# Nanobody substitutions against a DUF3617 family protein

The target is a DUF3617 family protein from Erythrobacteraceae, or possibly one domain of it.

Target sequence: MVRERAVRLAFAAAAAFFAMSWPVAAQAPELAMLDQLDKGNWQLRLRTDGSQRSICVRTGRELIQIRHRQSGCSHFVVQDEPNEVTVQYTCRGDGYGRTTIRREGNALVQIRSQGIQGGAPFSLEGEARRTGAC

Starting nanobody sequence: QVQLVETGGGLVQPGGSLKLSCAASGSDIEKMIVGWYRQAPGKQRELVATMLSPDLTNSEDSVKGRFTISRDNAKNTVYLQMNSLKPEDTAVYYCNAFDAYSPSGNYWGQGTQVTVSS

This is the structural model for those sequences.
Amino acid sequence: MVRERAVRLAFAAAAAFFAMSWPVAAQAPELAMLDQLDKGNWQLRLRTDGSQRSICVRTGRELIQIRHRQSGCSHFVVQDEPNEVTVQYTCRGDGYGRTTIRREGNALVQIRSQGIQGGAPFSLEGEARRTGAC
Amino acid sequence: QVQLVETGGGLVQPGGSLKLSCAASGSDIEKMIVGWYRQAPGKQRELVATMLSPDLTNSEDSVKGRFTISRDNAKNTVYLQMNSLKPEDTAVYYCNAFDAYSPSGNYWGQGTQVTVSS
């Protein structure tokens, strides 16, 4: 039941040295994959109903709220990988969604988004490709 | 194909509680968006509560803090715990399951009546 003093000293020394070797500024920004996407006009082609839609991409975050176009929604990052991100968002009074964006290139992504809008479930799945300037 | 059957409705006094159950058969609903809707006489069907995942649930303002959606995946069943019931909660309650990865994956139960009166 009694802990050894030598063990406590060893842990404290190791922790201090490790912390100084890893500066916080070396961590990648949140959703860095979206920052890598080419800016411009992108066409989203939905496999679910065959429809198409143009989106002007400036930060990559325009691809998150595909169904909900309003501002003021909260976002929660669920998955943040180099080639795939998942974001859950909530639009108070109009539902919520969960969007997965998988990068196949800086000008090509696969998008899935599902949730509730206006009290009804929605699902979309498709491909977005940069087509030119906005 | 999924079949949904609601149970647990009934007559209850104001301030009372009920727990609705929605048993699913045909396919697992674990990865589906599940929800409870209600329709009062003369009104449109309205959303009450939803669950996208165990960590993402939402209740409408009129029932927030009083109604809680949950599910038991081992029993393939969705629940609605209704507390502090009011006369305006009187409605037919419908279970919904939505499979976002299926073209025809929007399933509804036949509903269960909840009546809140003195």
């Amino acid at each position: 039941m009694v802990r050894e003093r030598a063990v406590r000293l060893a842990f404290a020394a190791a922790a201090a040295f490790f912390a100084m070797s890893w500066p916080v500024a070396a961590q990648a920004p949140e959703l860095a994959m979206l920052d890598q996407l080419d800016k411009g006009n992108w066409q989203l082609r939905l496999r679910t109903d065959g429809s198409q839609r143009s989106i002007c991409v400036r930060t990559g975050r325009e691809l998150i709220q595909i169904r909900h176009r309003q501002s003021g929604c909260s976002h929660f990052v669920v998955q943040d990988e180099p080639n795939e991100v998942t974001v859950q968002y909530t639009c108070r009074g109009d539902g919520y969604g969960r969007t997965t964006i998988r990068r196949e290139g800086n000008a090509l992504v696969q998008i899935r988004s599902q949730g509730i809008q206006g009290g009804a479930p929605f699902s979309l799945e498709g491909e977005a490709r940069r087509t030119g300037a906005c | 194909q999924v079949q949904l059957v609601e149970t647990g409705g009934g007559l209850v006094q104001p301030g009372g509680s009920l727990k609705l159950s929605c048993a699913a058969s045909g396919s697992d609903i674990e990865k589906m968006i599940v929800g409870w809707y209600r329709q009062a006489p003369g009104k449109q069907r309205e959303l009450v509560a939803t669950m996208l995942s165990p960590d993402l649930t939402n209740s409408e303002d009129s029932v927030k803090g009083r109604f809680t959606i949950s599910r038991d995946n081992a029993k393939n069943t969705v629940y609605l715990q209704m507390n502090s019931l009011k006369p305006e909660d009187t409605a037919v309650y419908y279970c919904n399951a939505f499979d976002a990865y299926s073209p025809s994956g929007n399933y509804w139960g036949q509903g269960t009546q909840v009546t809140v009166s003195s």

The site lies mostly on strands. One stretch of the target presents Gln88, Thr90, Tyr96 and Arg98, with a loop at Arg92 and Gly93, and another runs from Arg112 to Ser123. Structures and binding effects alike are computed here rather than measured.

In the starting binder, CDR2 residues Thr50, Leu52 and Asn58 gather around target Tyr96, while Leu56 meets target Gln88. Ile33 in CDR1 rests on target Gln114, Phe98 in CDR3 lies along target Pro121 to Ser123, and framework Tyr37 hydrogen-bonds to the backbone of target Gly119. Each variant is made from, and compared with, the working design, meaning the best one so far.

## p.Leu52Tyr/p.Leu56Val/p.Phe98Tyr

This variant is flagged for a large predicted affinity loss. In the working design, binder Leu52 lies against target Tyr96 and Gln114. The substitutions add bulk there, shorten the side chain reaching target Gln88 and put a hydroxyl on the CDR3 ring. No reliable bound arrangement emerges, so the contacts cannot show which change is responsible. The starting design stays.

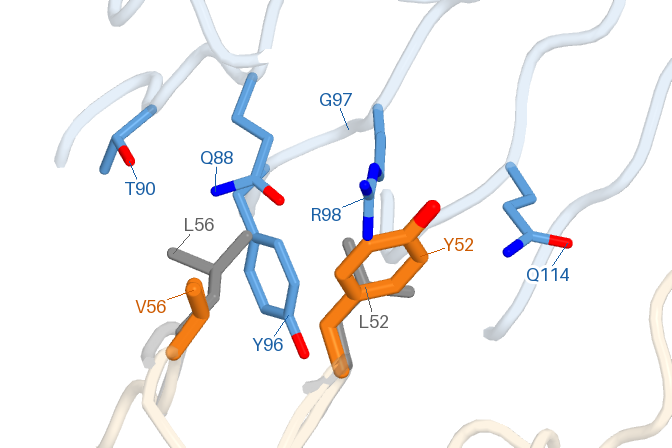
Binder p.Leu52Tyr/p.Leu56Val overlaid on the earlier pose near target Gln88, Tyr96 and Gln114, with old side chains gray, new ones orange and target residues blue. These views use one predicted model apiece and draw its polar contacts as dashes; the text follows the consensus of the predictions, so the two can differ.

## p.Thr50Asn/p.Ser53Gly

The modelled interface after these CDR2 substitutions is plausibly far less stable, and neither is kept. Binder Thr50 hydrogen-bonds to target Tyr96 and touches target Ile116, while binder Ser53 only grazes target Arg98. Asparagine lacks threonine's methyl group and glycine may loosen the loop, but with the variant's placement uncertain, both explanations are conjecture.

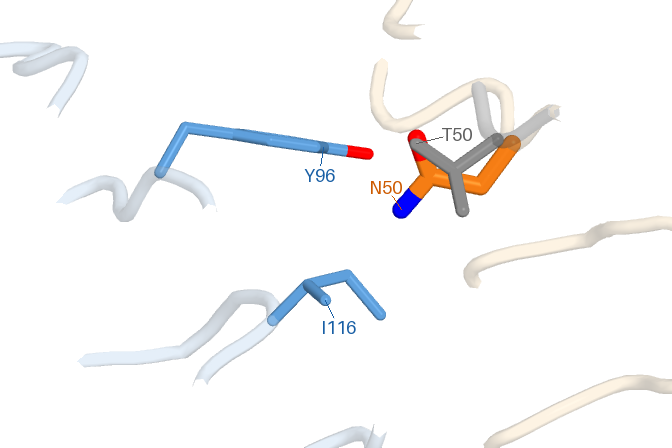
Binder p.Thr50Asn overlaid on the earlier pose beside target Tyr96 and Ile116.

## p.Thr50Val/p.Met51Ala/p.Leu52Arg

Once these substitutions are made, the binder is expected to grip far more loosely than the working design. Valine removes the hydroxyl that bonds to target Tyr96, and alanine trims a methionine that only brushes the same residue. Arginine brings positive charge near target Arg98, which may repel it. The variant cannot be placed with confidence and is dropped.

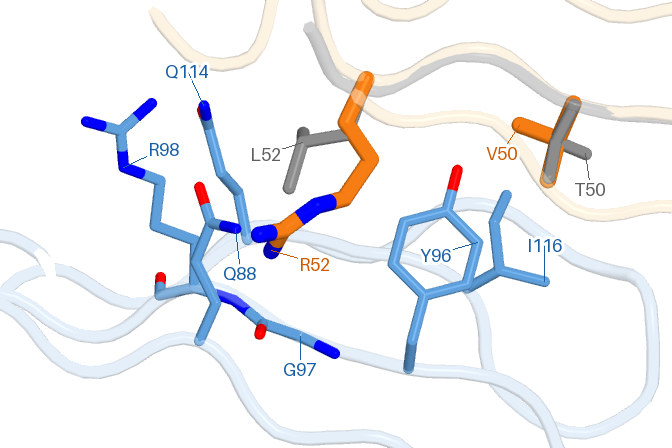
Binder p.Thr50Val/p.Leu52Arg overlaid on the earlier pose near target Tyr96, Arg98, Gln114 and Ile116.

## p.Leu52Asp/p.Asn58Tyr/p.Asn106Ser

The prediction flags this variant for a possible affinity gain. In CDR2, Asp52 keeps leucine's contact with target Tyr96, forms a salt bridge with target Arg98 and hydrogen-bonds to target Gln114. Where binder Asn58 simply rests on target Tyr96, the larger Tyr58 spreads across target Thr90, Gly95 and Tyr96 and hydrogen-bonds to the target backbone at Gly93 and Gly95.

In CDR3, Ser106 gives up a faint contact with target Pro121. Binder Thr50 also loses its hydrogen bond to target Tyr96. Charge pairing and wider aromatic coverage probably outweigh these losses, although no substitution is isolated. All three enter the working design.

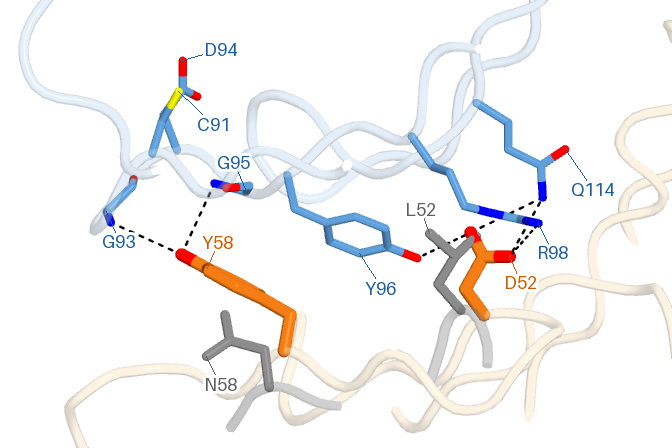
Binder p.Leu52Asp/p.Asn58Tyr with target Gly93, Gly95, Tyr96, Arg98 and Gln114.

## p.Asp52Phe/p.Phe98Pro

After this pair, the interface is predicted to be much less stable. Phenylalanine cannot reproduce binder Asp52's salt bridge to target Arg98. Proline removes the aromatic ring lying along target Pro121 to Ser123 and constrains the CDR3 backbone. Either could matter, but there is no trustworthy complex to inspect. The pair is discarded.

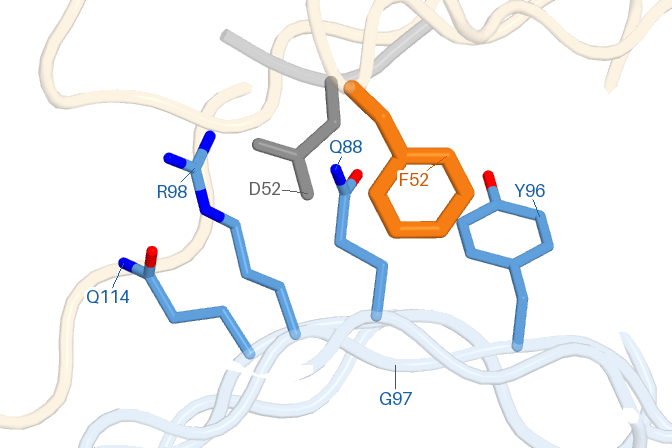
Binder p.Asp52Phe with target Tyr96, Arg98 and Gln114.

## p.Asp52Ser/p.Phe98Ile/p.Tyr101Arg

With these substitutions, the computed grip is far looser, and the working design stands. Serine is uncharged, so it cannot form the salt bridge to target Arg98. In CDR3, isoleucine replaces a flat ring with a branched chain, and arginine replaces a tyrosine resting on target Arg112, possibly setting like charges together. The new contacts remain unresolved.

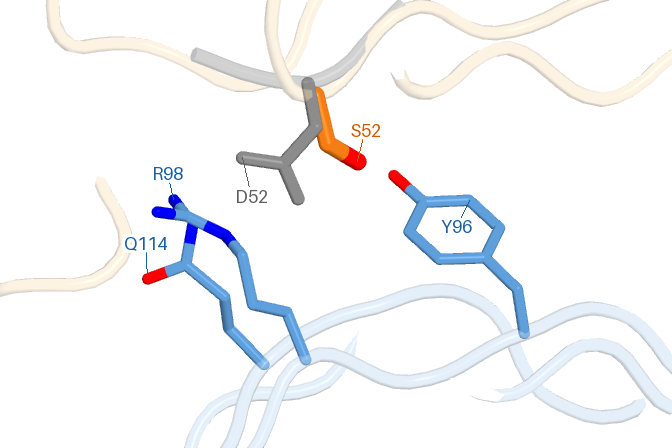
Binder p.Asp52Ser overlaid on the earlier pose near target Tyr96, Arg98 and Gln114.

## p.Phe98Tyr

This substitution is flagged as making little difference to predicted affinity. Binder Tyr98 keeps the ring's contacts with target Pro121, Phe122 and Ser123 and adds hydrogen bonds to that serine's backbone and side chain. These bonds may only repay the cost of taking a hydroxyl out of water. The working design keeps Phe98.

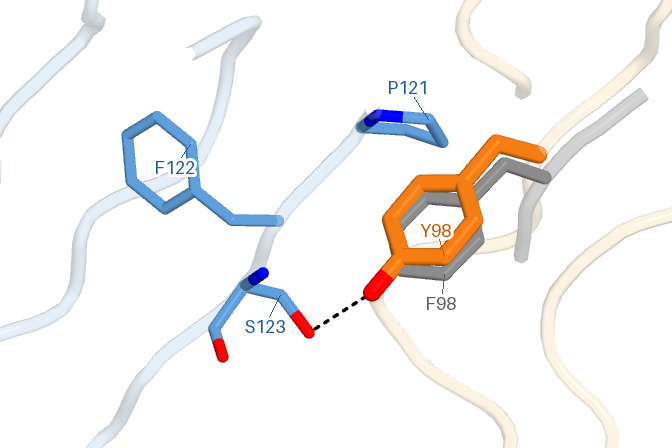
Binder p.Phe98Tyr with target Pro121, Phe122 and Ser123.

## p.Asp52Ser/p.Leu56Tyr/p.Tyr101Leu

The modelled interface of this variant is far less stable. Binder position 52 again loses its charge, a larger and more polar ring replaces the leucine against target Gln88 and Tyr96, and target Arg112 loses its aromatic partner. Without a dependable bound structure these effects cannot be separated, and none of the substitutions is retained.

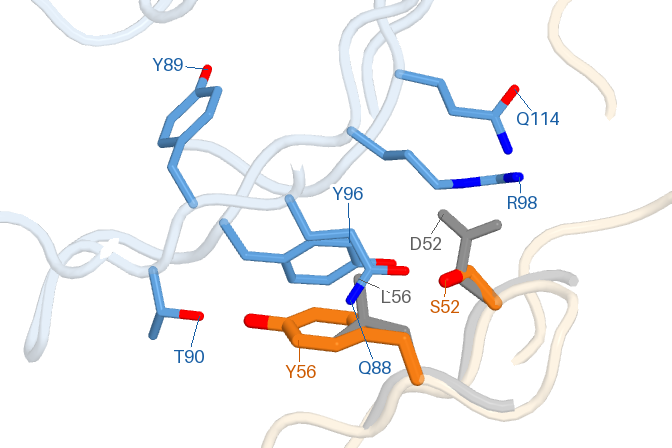
Binder p.Asp52Ser/p.Leu56Tyr overlaid on the earlier pose near target Gln88, Tyr96 and Arg98.

## p.Pro54Arg/p.Tyr58Val/p.Tyr101Arg

Once these changes are in place, the binder is predicted to hold the target much more loosely. Valine has neither the reach nor the hydroxyl that binder Tyr58 uses at target Gly93 and Gly95. Binder Pro54 has no lasting target contact but may shape CDR2, and the added arginines may suit an arginine-bearing site poorly. The variant finds no convincing placement and is set aside.

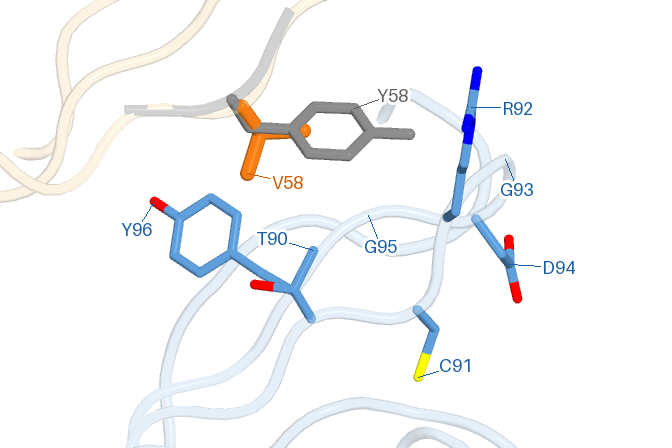
Binder p.Tyr58Val overlaid on the earlier pose near target Thr90, Gly93, Gly95 and Tyr96.

## p.Asp52Ile/p.Phe98Gln/p.Ala100Asp

The flag on this variant is a large loss of computed affinity. It removes both the charge facing target Arg98 and the ring along target Pro121 to Ser123. Binder Ala100 sits against target Gln114 while its backbone hydrogen-bonds to target Arg112 and Ser123, so aspartate might crowd a close fit. The resulting geometry is uncertain, and the working design is unchanged.

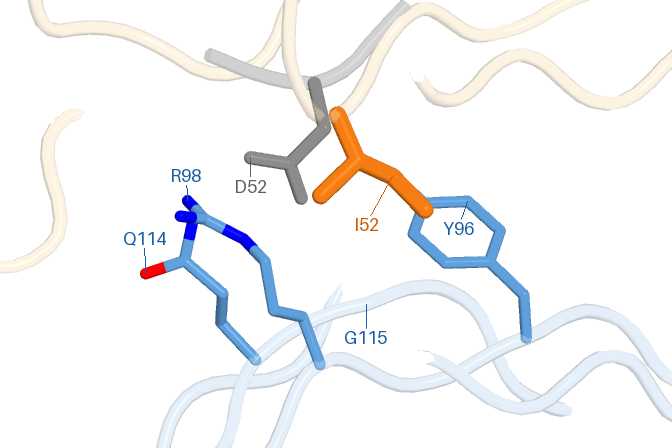
Binder p.Asp52Ile overlaid on the earlier pose near target Tyr96, Arg98 and Gln114.

## p.Pro54Arg/p.Phe98Glu

The interface after this pair is expected to be far less stable, and the pair is not kept. Glutamate puts a charge where binder Phe98 meets the largely nonpolar target Pro121 and Phe122, which is probably costly. No reliable complex confirms this, and replacing the CDR2 proline may also contribute.

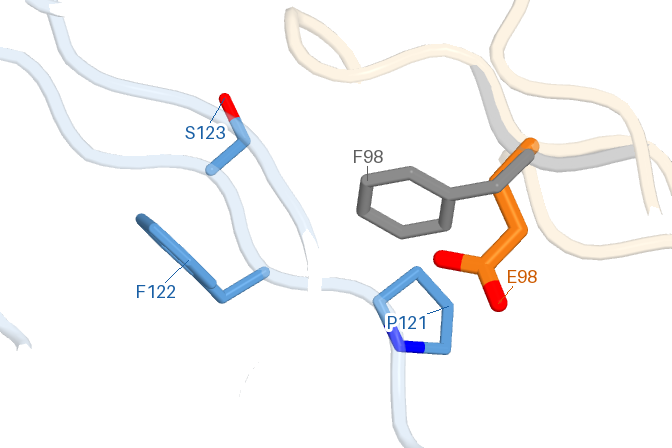
Binder p.Phe98Glu overlaid on the earlier pose beside target Pro121, Phe122 and Ser123.

## p.Ile33Leu/p.Asp52Gln/p.Leu56Tyr

With this set, the modelled grip is much weaker than the working design's. Leucine shifts the branching of the CDR1 side chain that fits against target Gln114 and Gly115, and tyrosine enlarges the one beside target Gln88. Glutamine can hydrogen-bond but offers target Arg98 no opposite charge. The binding mode is unresolved, leaving the cause open, and the variant is dropped.

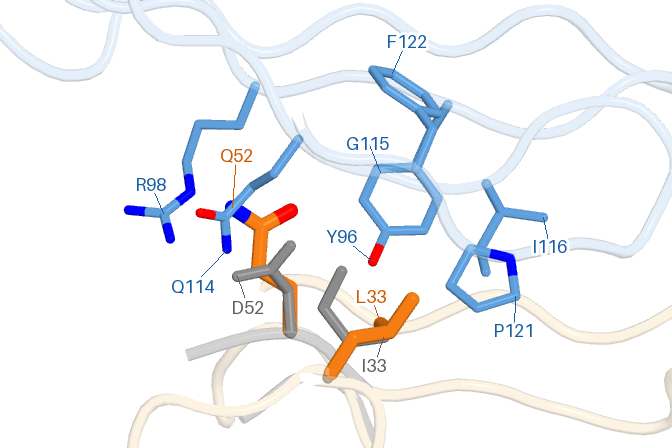
Binder p.Ile33Leu/p.Asp52Gln overlaid on the earlier pose near target Tyr96, Arg98, Gln114 and Gly115.

## p.Thr50Tyr

This single substitution is flagged for a large predicted affinity loss. Binder Thr50 is a compact CDR2 residue set against target Ile116. A tyrosine ring probably needs more room than this spot offers, though no confident structure is available to show a clash. Thr50 stays.

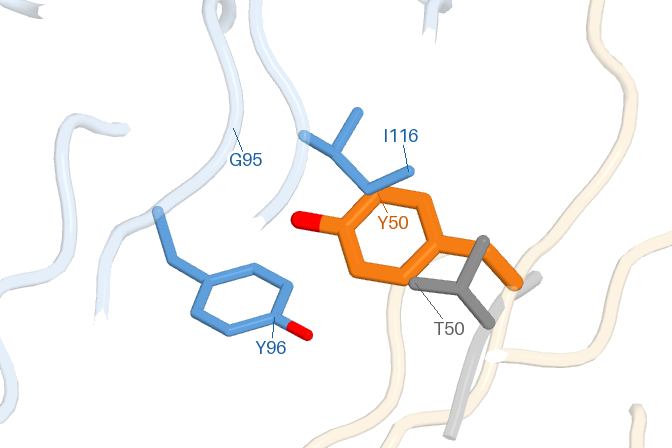
Binder p.Thr50Tyr with target Gly95, Tyr96 and Ile116.

## p.Asp28Thr/p.Glu30Ser

The computed interface after these CDR1 substitutions is plausibly more stable. Neither position holds a persistent target contact before or after, so the contacts do not explain the result. Removing the negative charges might alter the loop's conformation or longer-range electrostatics. Both substitutions join the working design.

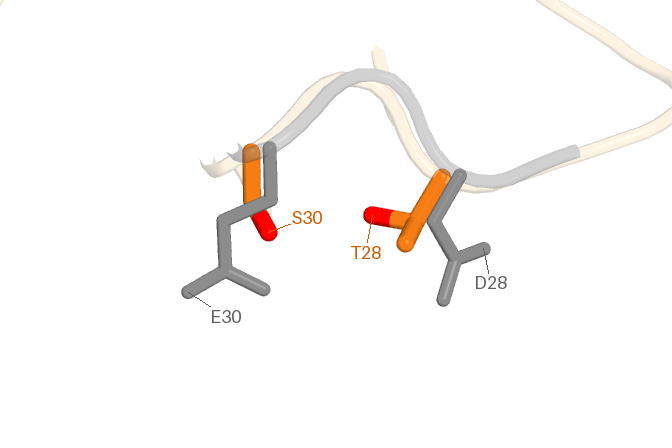
Binder p.Asp28Thr/p.Glu30Ser, with no target residue close enough to be drawn.

## p.Leu56Phe

Once p.Leu56Phe is made, the binder is predicted to grip more tightly than the working design. Phe56 in CDR2 meets the same target residues as leucine, Gln88 and Tyr96, and its broad, flat ring may fit them better. Elsewhere, binder Lys64 no longer lies close to target Arg92, which may ease repulsion between their positive charges. The substitution is carried forward.

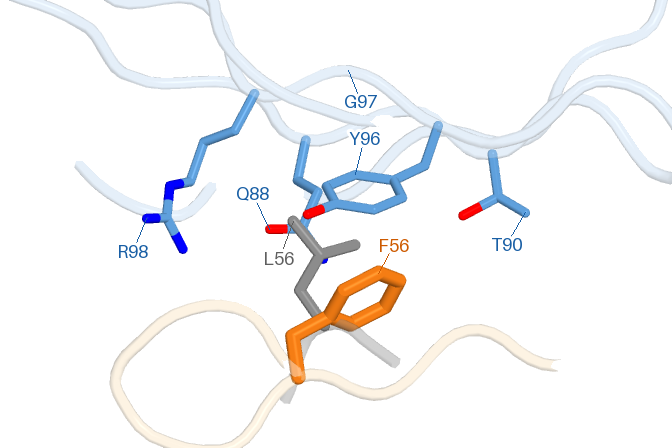
Binder p.Leu56Phe with target Gln88, Thr90, Tyr96 and Arg98.

## p.Ile33Ser/p.Phe56Lys/p.Asn96Tyr

The prediction flags a large affinity loss for this variant. Serine strips nonpolar bulk from the contact with target Gln114 and Gly115, and lysine replaces the ring against target Gln88 and Tyr96 with a flexible, charged chain. Binder Asn96 in CDR3, which only skims target Pro121, becomes much larger. No credible bound arrangement distinguishes these effects, and the working design stands.

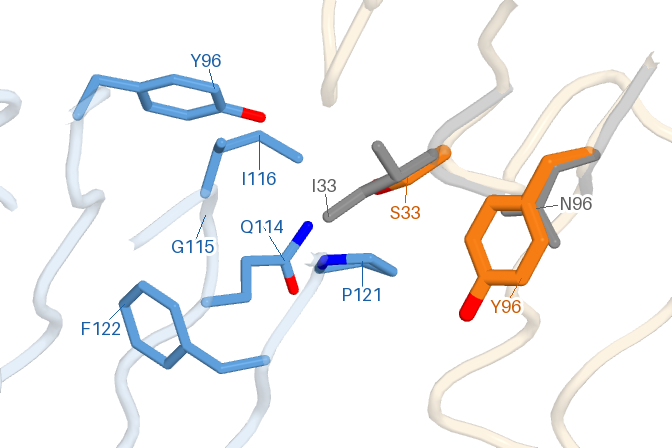
Binder p.Ile33Ser/p.Asn96Tyr overlaid on the earlier pose near target Gln114, Gly115 and Pro121.

## The resulting design and the target's preferences

The best design overall carries p.Asp28Thr/p.Glu30Ser/p.Leu52Asp/p.Leu56Phe/p.Asn58Tyr/p.Asn106Ser. It is predicted to bind far better than the starting nanobody, and its interface is modelled with confidence.

Final sequence: QVQLVETGGGLVQPGGSLKLSCAASGSTISKMIVGWYRQAPGKQRELVATMDSPDFTYSEDSVKGRFTISRDNAKNTVYLQMNSLKPEDTAVYYCNAFDAYSPSGSYWGQGTQVTVSS

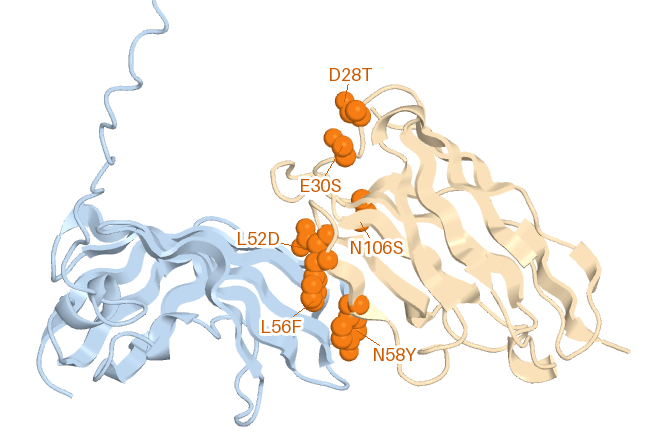
The whole final complex, with the target pale blue, the binder pale orange and side chains that differ from the start as orange spheres.

The predictions favor a CDR2 that surrounds target Tyr96 and answers the positive charge beside it. That means aspartate at binder position 52 to pair with target Arg98, a nonpolar aromatic ring at 56, and tyrosine at 58 to cover the strand and bond to the backbone of target Gly95. Of these, only Phe56 shows its benefit in isolation. Compact threonine suits binder position 50, against target Ile116, and framework Asp61 forms a salt bridge with target Arg92 in the final model.

Across the rest of the site, the favored binder keeps Ile33 and the small Ala100 against target Gln114, and Tyr101 against target Arg112. Binder position 98 appears to need an aromatic ring along target Pro121 to Ser123, with phenylalanine and tyrosine serving about equally well. Small neutral polar residues at binder positions 28 and 30 are favored as a pair, for reasons the contacts leave unclear.

The predictions argue most directly against a bulky ring at binder position 50. On the weaker evidence of combined substitutions, they also favor avoiding the loss of the binder's Asp52 charge, the removal of its rings at 56, 58, 98 or 101, and new positive charges facing the target's arginines.